The target is a bacterial restriction endonuclease of the ScaI family: MSSPYLGQPVENWPCITNKLIEDHPLEESQIVECCLAAWNDIYYSKIGRHGFRIGVDIFVRPQIIGALLHELIPAEIVASNPGLWQREQRYDDKDIVYIPNSNYSIELKTSSNASKIFGNRSYAQAPTESKKSKDGYYLTINFEQIKERSDSPPDITIIRFGWIDHTDWIGQAAETGQQARLSKDAYAYKLKTLYSKR

The starting binder is a 122-residue nanobody: QWQLVESGGGLVQAGGSLRLSCTASGFTIDGIAFGWYRQTAGNEREWVAFIATDDRTVYADSVKGRFTISRDNAKNTVYLQMNSLKPEDTAVYYCAAFRFVGRGGGYVQEYWGQGTPVTVSS

This is the structural model for those sequences.
């Protein structure tokens, strides 16, 4: 599917983004509620027969937190919308699939950076007949790292939602750059902040 | 055997109406999600209408206000009422059933009909 921003100057992008979010089958409040519920399940659940808690008894790397969000957020959306959504099932599915029309399916990105989202350099690549595009709706979650015991659990810092194209990903200039980051214009005009800790 | 048979297609003038039927055999449609899709030559199938397991309905923008999906559990049939038809609605229309497996919705079994052609003349 072609980009909704194709041939449009940057000053038109905010209006296009608003329309894309308004047309999406999930309400903004549903998205935020599902993310916060998944977060609460990670940090306030008891694990196993000894009742271990993440952030209290055991401390895990951010990659594990991200992986849990990647499982729990889709599960929350599916449970809240029976018969309309499913989790990733096929090798080329988005992370959260809208069954009626896959154009509304959502790619999920999480990061322990305070405000930035990163992906594999391959996200910057144009689609081919053998490789499906990652262009489409993105749900991005930034969260606090916890490296040592604290008086309070860490928080989600930012939740953003919008449409990201492969052209919005920027590879690193360094010779070791296997990561891509989102352009400043994507953050400013293609992603709407649905939630901020501040 | 789970089978879906579409019927009710045909030739109609612009502005006219048709009702497509999708009759299920080998299973009851109660609690099953269904969708109507359409396809023109050389193009991918396009979503038209969907009815969820709890009877919530959603429509593609191109058909909102003109098309209505419904079900009749007693007749084991899903309908697509198509009003105010346009030449752009010309396509082969397919019915699909979506059976959800597992509590988290992690697997969906799809069943497709053979299609019924609809031609809207100007």

The site centres on two target loops, one bearing Gly83 and Leu84, the other Ile99, Pro100 and Asn101. The binder covers this largely nonpolar patch with framework Trp47, with Phe50, Ala52 and Val58 of CDR2, and with Phe98 and Phe100 of CDR3, while its Tyr37 hydrogen-bonds to the backbone of target Pro100. Further along CDR3, Tyr107, Val108 and Glu110 meet a more polar stretch, the target's Gln86, Gln89 and Arg90. Numbering runs sequentially along each chain and follows no antibody scheme.

Every structure and every effect on binding described here comes from computation, not experiment. Each round makes its changes to the best binder so far, the incumbent.

Round 1 is p.Phe98Val/p.Phe100Thr. Both CDR3 rings rest on target Ile99, and Phe100 also covers target Gly83. The variant is predicted to underperform the incumbent by a wide margin and is dropped. It cannot be placed reliably on the target, so there are no new contacts to read. Two short side chains probably leave the nonpolar patch uncovered, though their effects cannot be separated.

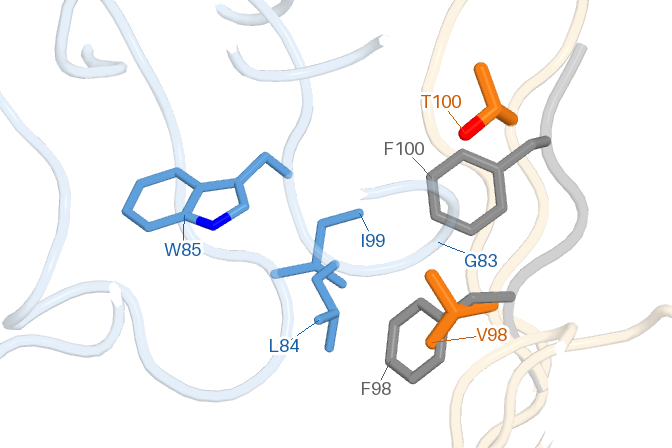
Changes p.Phe98Val/p.Phe100Thr are laid onto the earlier pose, with old side chains in gray, new ones in orange, and target Gly83, Leu84, Trp85 and Ile99 in blue. Only one of the repeated predictions is pictured each time, with dashes for its possible hydrogen bonds; the description keeps to bonds found in a majority of the models.

Round 2 is p.Phe98Tyr, which adds a hydroxyl to a ring lying against target Ile99. Introduced into the incumbent, it produces a predicted gain in binding and is carried forward. The tyrosine keeps the same partner and shows no new hydrogen bond, so the contacts do not explain the gain. Perhaps a polar tip suits the surroundings while the ring preserves the packing.

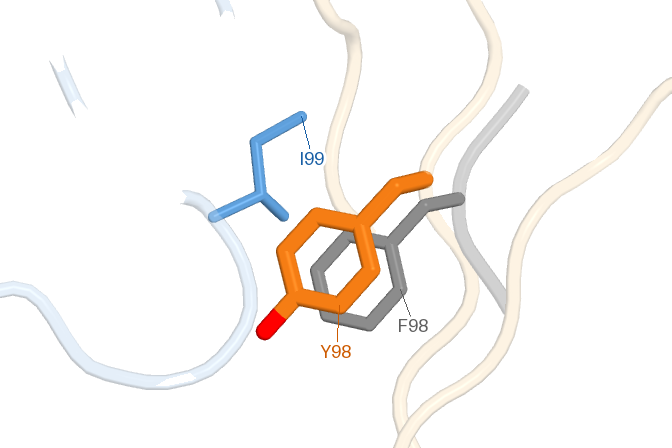
Change p.Phe98Tyr is shown beside target Ile99.

Round 3 is p.Arg56Asp/p.Gly105Val. In CDR2, Arg56 grazes target Asn81 and Leu84, and in CDR3, Gly105 just reaches target Val78. This variant is expected to bind far less tightly than the incumbent and is set aside. No dependable binding arrangement emerges. One change reverses a charge and the other puts a branched side chain where the backbone had more freedom, and either could be responsible.

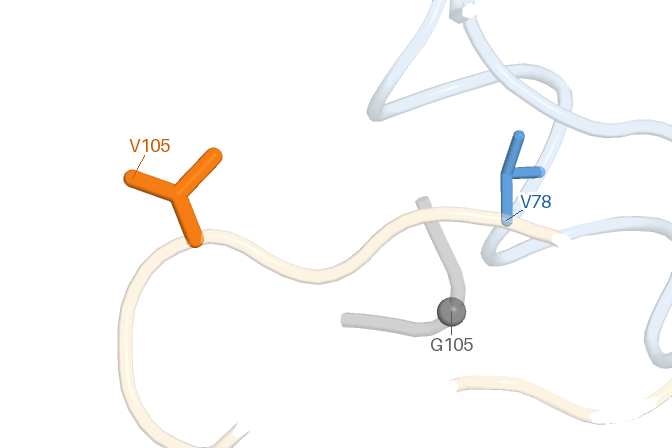
Change p.Gly105Val is laid onto the earlier pose near target Val78.

Round 4 is p.Ala33Ile/p.Tyr98Ile. Ala33, in CDR1, brushes target Gly83, while the binder's Tyr98 lies on target Ile99. With these changes, the binder is modelled to grip the target much worse, so the incumbent stays. Its position on the target is uncertain. As in round 1, the loss accompanies removal of the ring at binder position 98, which suggests that an aromatic matters there, but both times a second change clouds the inference.

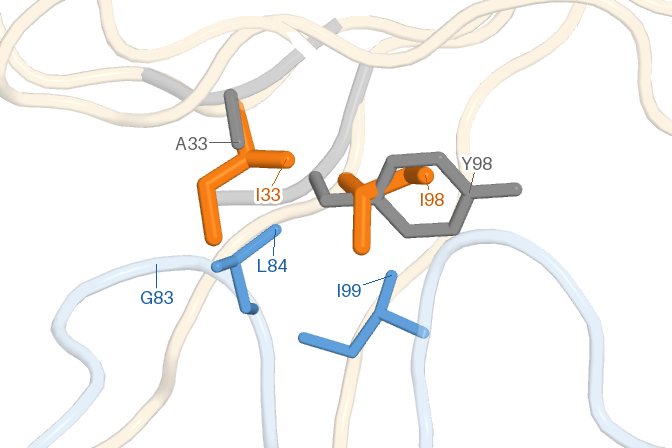
Changes p.Ala33Ile/p.Tyr98Ile are overlaid on the earlier pose with target Gly83, Leu84 and Ile99.

Round 5 is p.Gly104Asp, at a CDR3 glycine in glancing contact with Val78 on a target helix. Predicted binding is severely impaired, and the change is discarded. There is no trustworthy complex to inspect, but this time a single change is responsible. A plausible reason is that a carboxylate beside a nonpolar surface must give up water without gaining a partner.

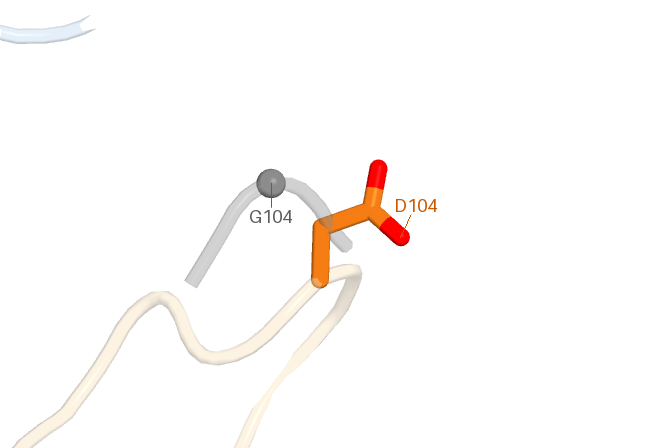
Change p.Gly104Asp is laid onto the earlier pose, with no target residue close enough to draw.

Round 6 is p.Asp54Met/p.Val58Tyr, both in CDR2. Asp54 skims target Pro82, and Val58 sits against target Pro100. If tested, the variant is expected to come out behind the incumbent, so it is not kept. Met54 finds no lasting partner, Tyr58 leans on target Leu84 instead, and the binder's Ala52 and Thr53 lose their packing against the target's Gly83–Leu84 loop. The bulkier pair may lever CDR2 away from that surface.

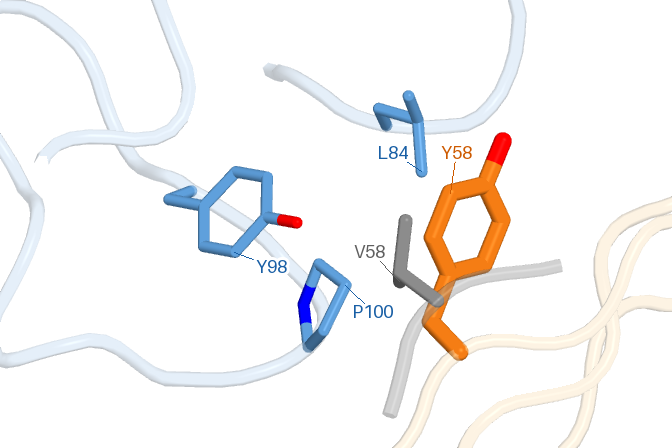
Change p.Val58Tyr is shown with target Leu84, Tyr98 and Pro100.

Round 7 is p.Phe50Ser/p.Thr53Ile, again in CDR2. Phe50 spans target Leu84, Ile99 and Pro100, and Thr53 rests on target Gly83. On assessment, the binder is predicted to fall far short of the incumbent, which stands. No convincing placement is found. Swapping a ring that bridges both target loops for a small polar group is the likelier cause, although the isoleucine may contribute.

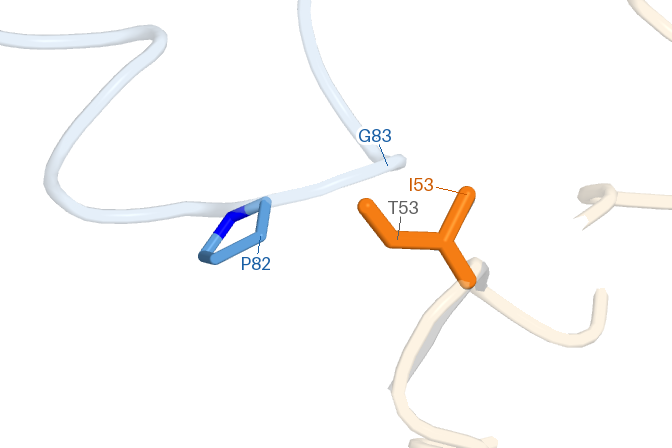
Change p.Thr53Ile is overlaid on the earlier pose beside target Pro82 and Gly83.

Round 8 is p.Val101Tyr/p.Gly104Tyr, both in CDR3. Val101 has no consistent target contact, and Gly104 only brushes target Val78. Introduced into the incumbent, the pair produces a gain in computed binding, and both changes are carried forward. Tyr101 still has no steady partner, but Tyr104 now lies across Ala75, Val78 and Ala79 of the target helix. Meanwhile binder Ala52 loses its contact with target Gly83, and binder Gly106 loses a backbone hydrogen bond with target Arg87. The new nonpolar packing probably outweighs these losses, and would explain why a ring fares better than aspartate here, though neither tyrosine is tried alone.

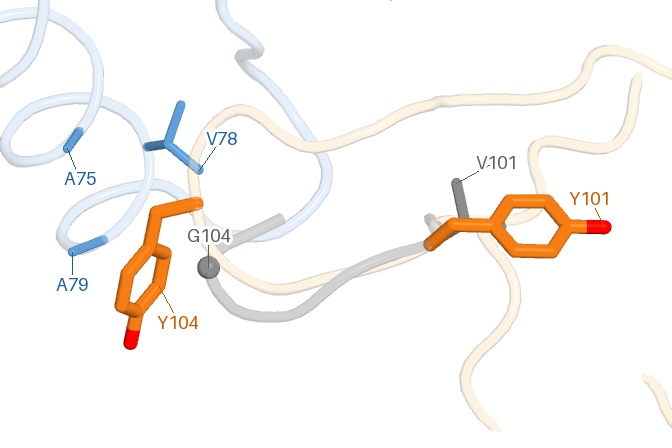
Changes p.Val101Tyr/p.Gly104Tyr are shown with target Ala75, Val78 and Ala79.

Round 9 is p.Phe100Asn, at the CDR3 ring covering target Gly83 and Ile99. Taken alone, this change is predicted to make binding far weaker, and it is rejected. The asparagine holds no stable contact with the target. A small amide presumably cannot replace a broad nonpolar face, which suggests that losing this ring also contributes to the result of round 1.

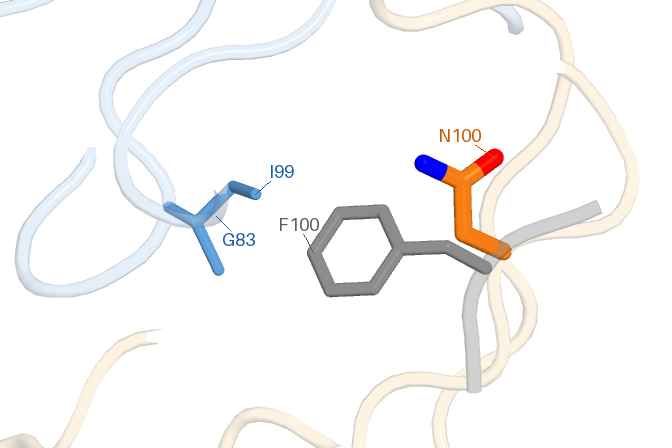
Change p.Phe100Asn is shown with target Gly83 and Ile99.

Round 10 is p.Phe50Val, at the CDR2 ring that meets target Leu84, Ile99 and Pro100. With it, the binder's modelled grip is much worse, so phenylalanine stays. The variant has no well-defined position on the target. Because valine is also hydrophobic, the likely lesson is that this position needs enough size and reach to span both loops.

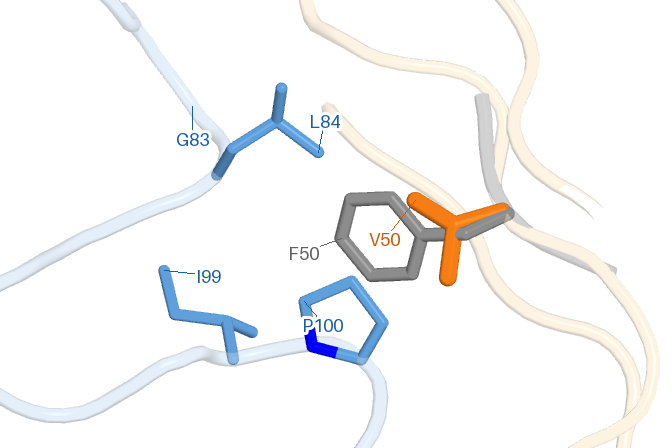
Change p.Phe50Val is laid onto the earlier pose with target Gly83, Leu84, Ile99 and Pro100.

Round 11 is p.Tyr107Val, at a CDR3 ring lying against target Gln89. In terms of predicted binding, the variant is badly impaired, and it is dropped. The binder shifts, leaving Val107 in faint contact with target Asp23. Binder Phe50 gains target Gly83, but Tyr37 loses its hydrogen bond to target Pro100, Thr53 leaves target Gly83, and Tyr104 leaves target Ala79. Such scattered losses suggest that Tyr107 helps set the orientation of the whole binder.

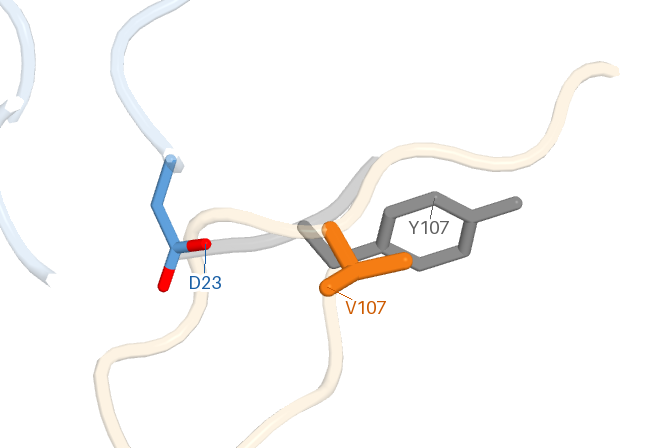
Change p.Tyr107Val is shown near target Asp23, with the old binder laid onto the new pose.

Round 12 is p.Ala52Tyr/p.Tyr107Val. Ala52, in CDR2, nestles against target Leu84, and Tyr107 rests on target Gln89. If tested, this variant is expected to finish far behind the incumbent, and neither change is kept. No reliable complex emerges. Tyrosine might crowd the space that alanine fills, but p.Tyr107Val is already damaging alone, so little can be concluded about position 52.

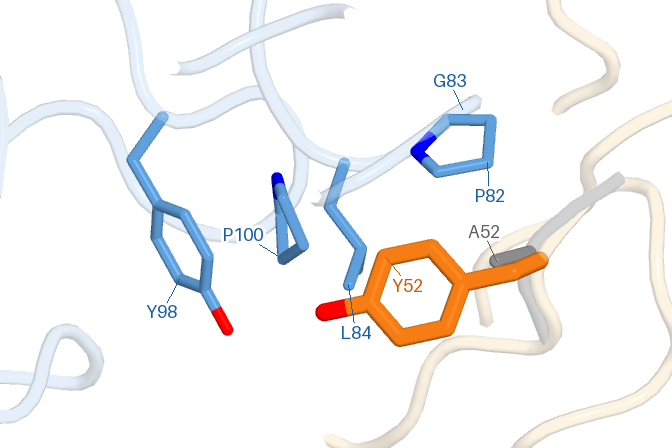
Change p.Ala52Tyr is overlaid on the earlier pose among target Pro82, Gly83, Leu84, Tyr98 and Pro100.

Round 13 is p.Thr53Leu/p.Val108Thr. Thr53, in CDR2, contacts target Gly83, while Val108, in CDR3, lies against target Gln86 and makes a backbone hydrogen bond to target Gln89. The binder is computed to underperform the incumbent greatly and is set aside. Its placement is unresolved. Together with round 7, this hints that larger nonpolar residues fit poorly at position 53, but neither round isolates that change.

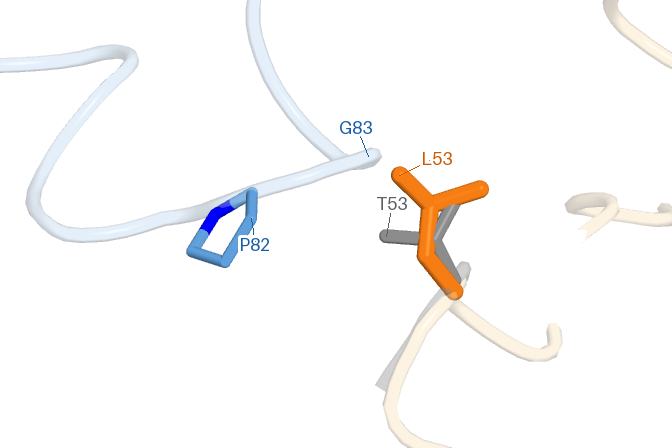
Change p.Thr53Leu is laid onto the earlier pose beside target Pro82 and Gly83.

Round 14 is p.Gly105Arg, at a CDR3 glycine lightly touching target Val78 and Arg87. Introduced into the incumbent, it produces a loss in predicted binding, so glycine remains. The arginine only skims target Val78, Pro82 and Gly83, while its neighbour Tyr104 comes off target Ala75. The long side chain seems to disturb the adjacent packing without adding a firm contact of its own.

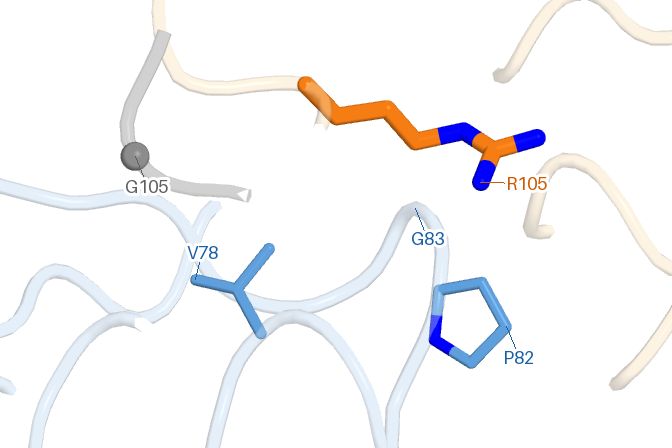
Change p.Gly105Arg is shown with target Val78, Pro82 and Gly83, with the old binder laid onto the new pose.

Round 15 is p.Asp54Asn, at the CDR2 residue that grazes target Pro82. Taken alone, this change is predicted to give tighter binding than the incumbent's, and it is carried forward. Asparagine touches that proline just as lightly, but binder Ala52 regains target Gly83 and binder Arg56 settles against target Leu84. Removing the charge while keeping a small polar shape may let CDR2 seat more closely. Methionine in round 6 also removes the charge, but it is larger and comes with a second change.

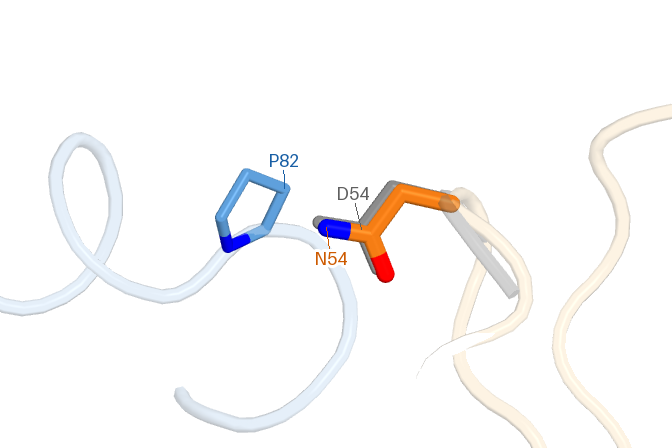
Change p.Asp54Asn is shown beside target Pro82.

Round 16 is p.Ile29Val, at a CDR1 residue with no persistent target contact. With it, the binder is predicted to grip about the same, and the incumbent stays. Valine likewise finds no partner, so trimming one carbon here probably leaves the interface undisturbed.

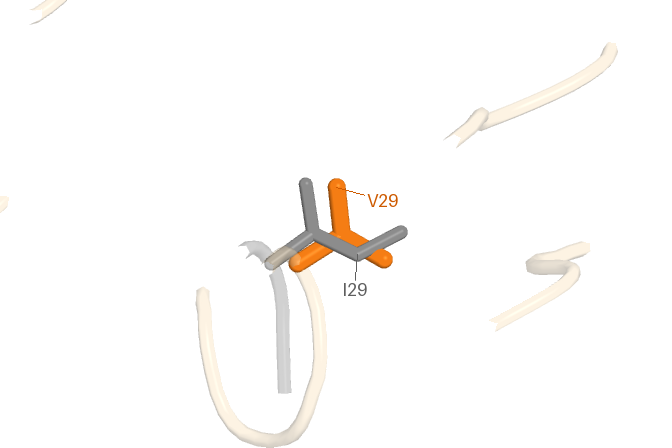
Change p.Ile29Val is shown, with no target residue near enough to draw.

Round 17 is p.Arg56Lys. This CDR2 arginine now hydrogen-bonds to target Asn81 and lies along target Leu84. Computed binding is essentially unchanged, and arginine is retained. Lysine loses the hydrogen bond and only brushes the leucine. Those contacts apparently add little, as is common for exposed hydrogen bonds that compete with water.

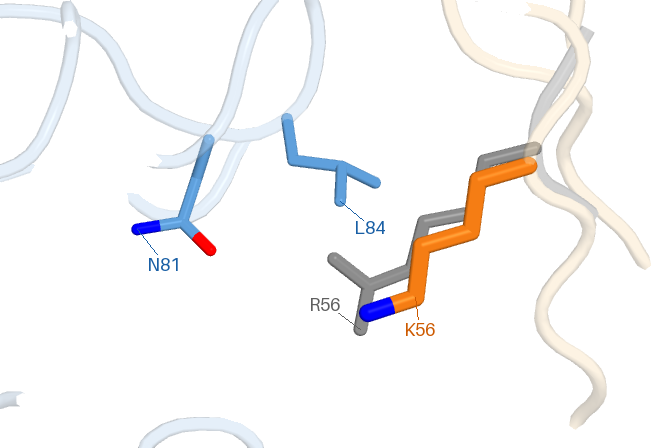
Change p.Arg56Lys is shown with target Asn81 and Leu84.

Round 18 is p.Val108Asp, at the CDR3 residue that rests on target Gln86 and forms a backbone hydrogen bond to target Gln89. If tested, it is expected to come out about level with the incumbent, so valine stays. The binder shifts, and Asp108 makes a backbone hydrogen bond to target Arg90 instead. Binder Val58 gains target Leu84 and Pro100, while binder Asp61 approaches the like-charged target Asp23. The binder's Ala52, Arg56 and Phe100 lose their links to target Leu84, Asn81 and Gly83, respectively. The gains and losses appear to cancel, so a level outcome can conceal a rearranged interface.

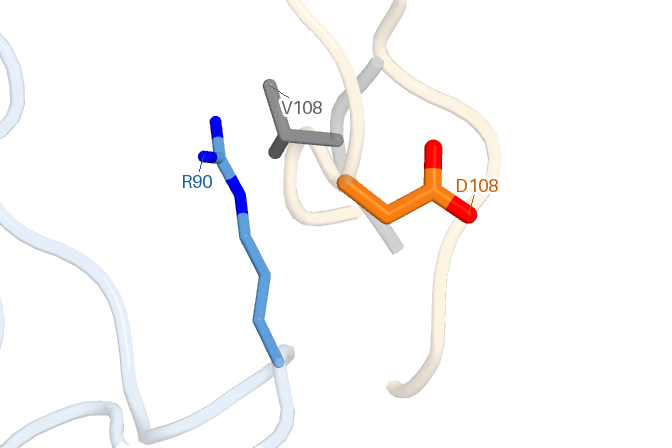
Change p.Val108Asp is shown near target Arg90, with the old binder laid onto the new pose.

The best design overall is the incumbent from round 15, carrying p.Asp54Asn/p.Phe98Tyr/p.Val101Tyr/p.Gly104Tyr. It is predicted to bind far better than the starting nanobody, and its interface is modelled with confidence.

Its sequence is: QWQLVESGGGLVQAGGSLRLSCTASGFTIDGIAFGWYRQTAGNEREWVAFIATNDRTVYADSVKGRFTISRDNAKNTVYLQMNSLKPEDTAVYYCAAYRFYGRYGGYVQEYWGQGTPVTVSS

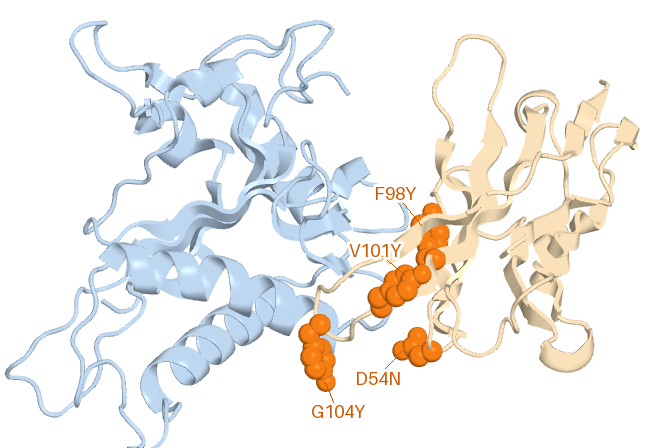
The whole final complex is shown with the target in pale blue, the binder in pale orange, and side chains that differ from the start as orange spheres.

Against this target, the predictions favor aromatic cover of the nonpolar patch formed by Gly83, Leu84, Ile99 and Pro100. The binder's Phe50 and Phe100 have the clearest support, and tyrosine is preferred to phenylalanine at its position 98. Binder Tyr107 against target Gln89 appears to steady the orientation, and Tyr104, introduced together with Tyr101, extends the interface onto the target helix. Binder Tyr37, Trp47 and Glu110, the last in a salt bridge with target Arg90, also make contacts, though their importance is untested.

Around these rings, the predictions favor compact binder residues: neutral asparagine at 54, glycine at 105 and, less certainly, alanine at 52 and threonine at 53. Positions 29, 56 and 108 each tolerate at least one substitution. What they argue against is replacing the interface rings with short side chains, even hydrophobic ones, placing a negative charge at 104, or crowding the loop residues that sit close against the target.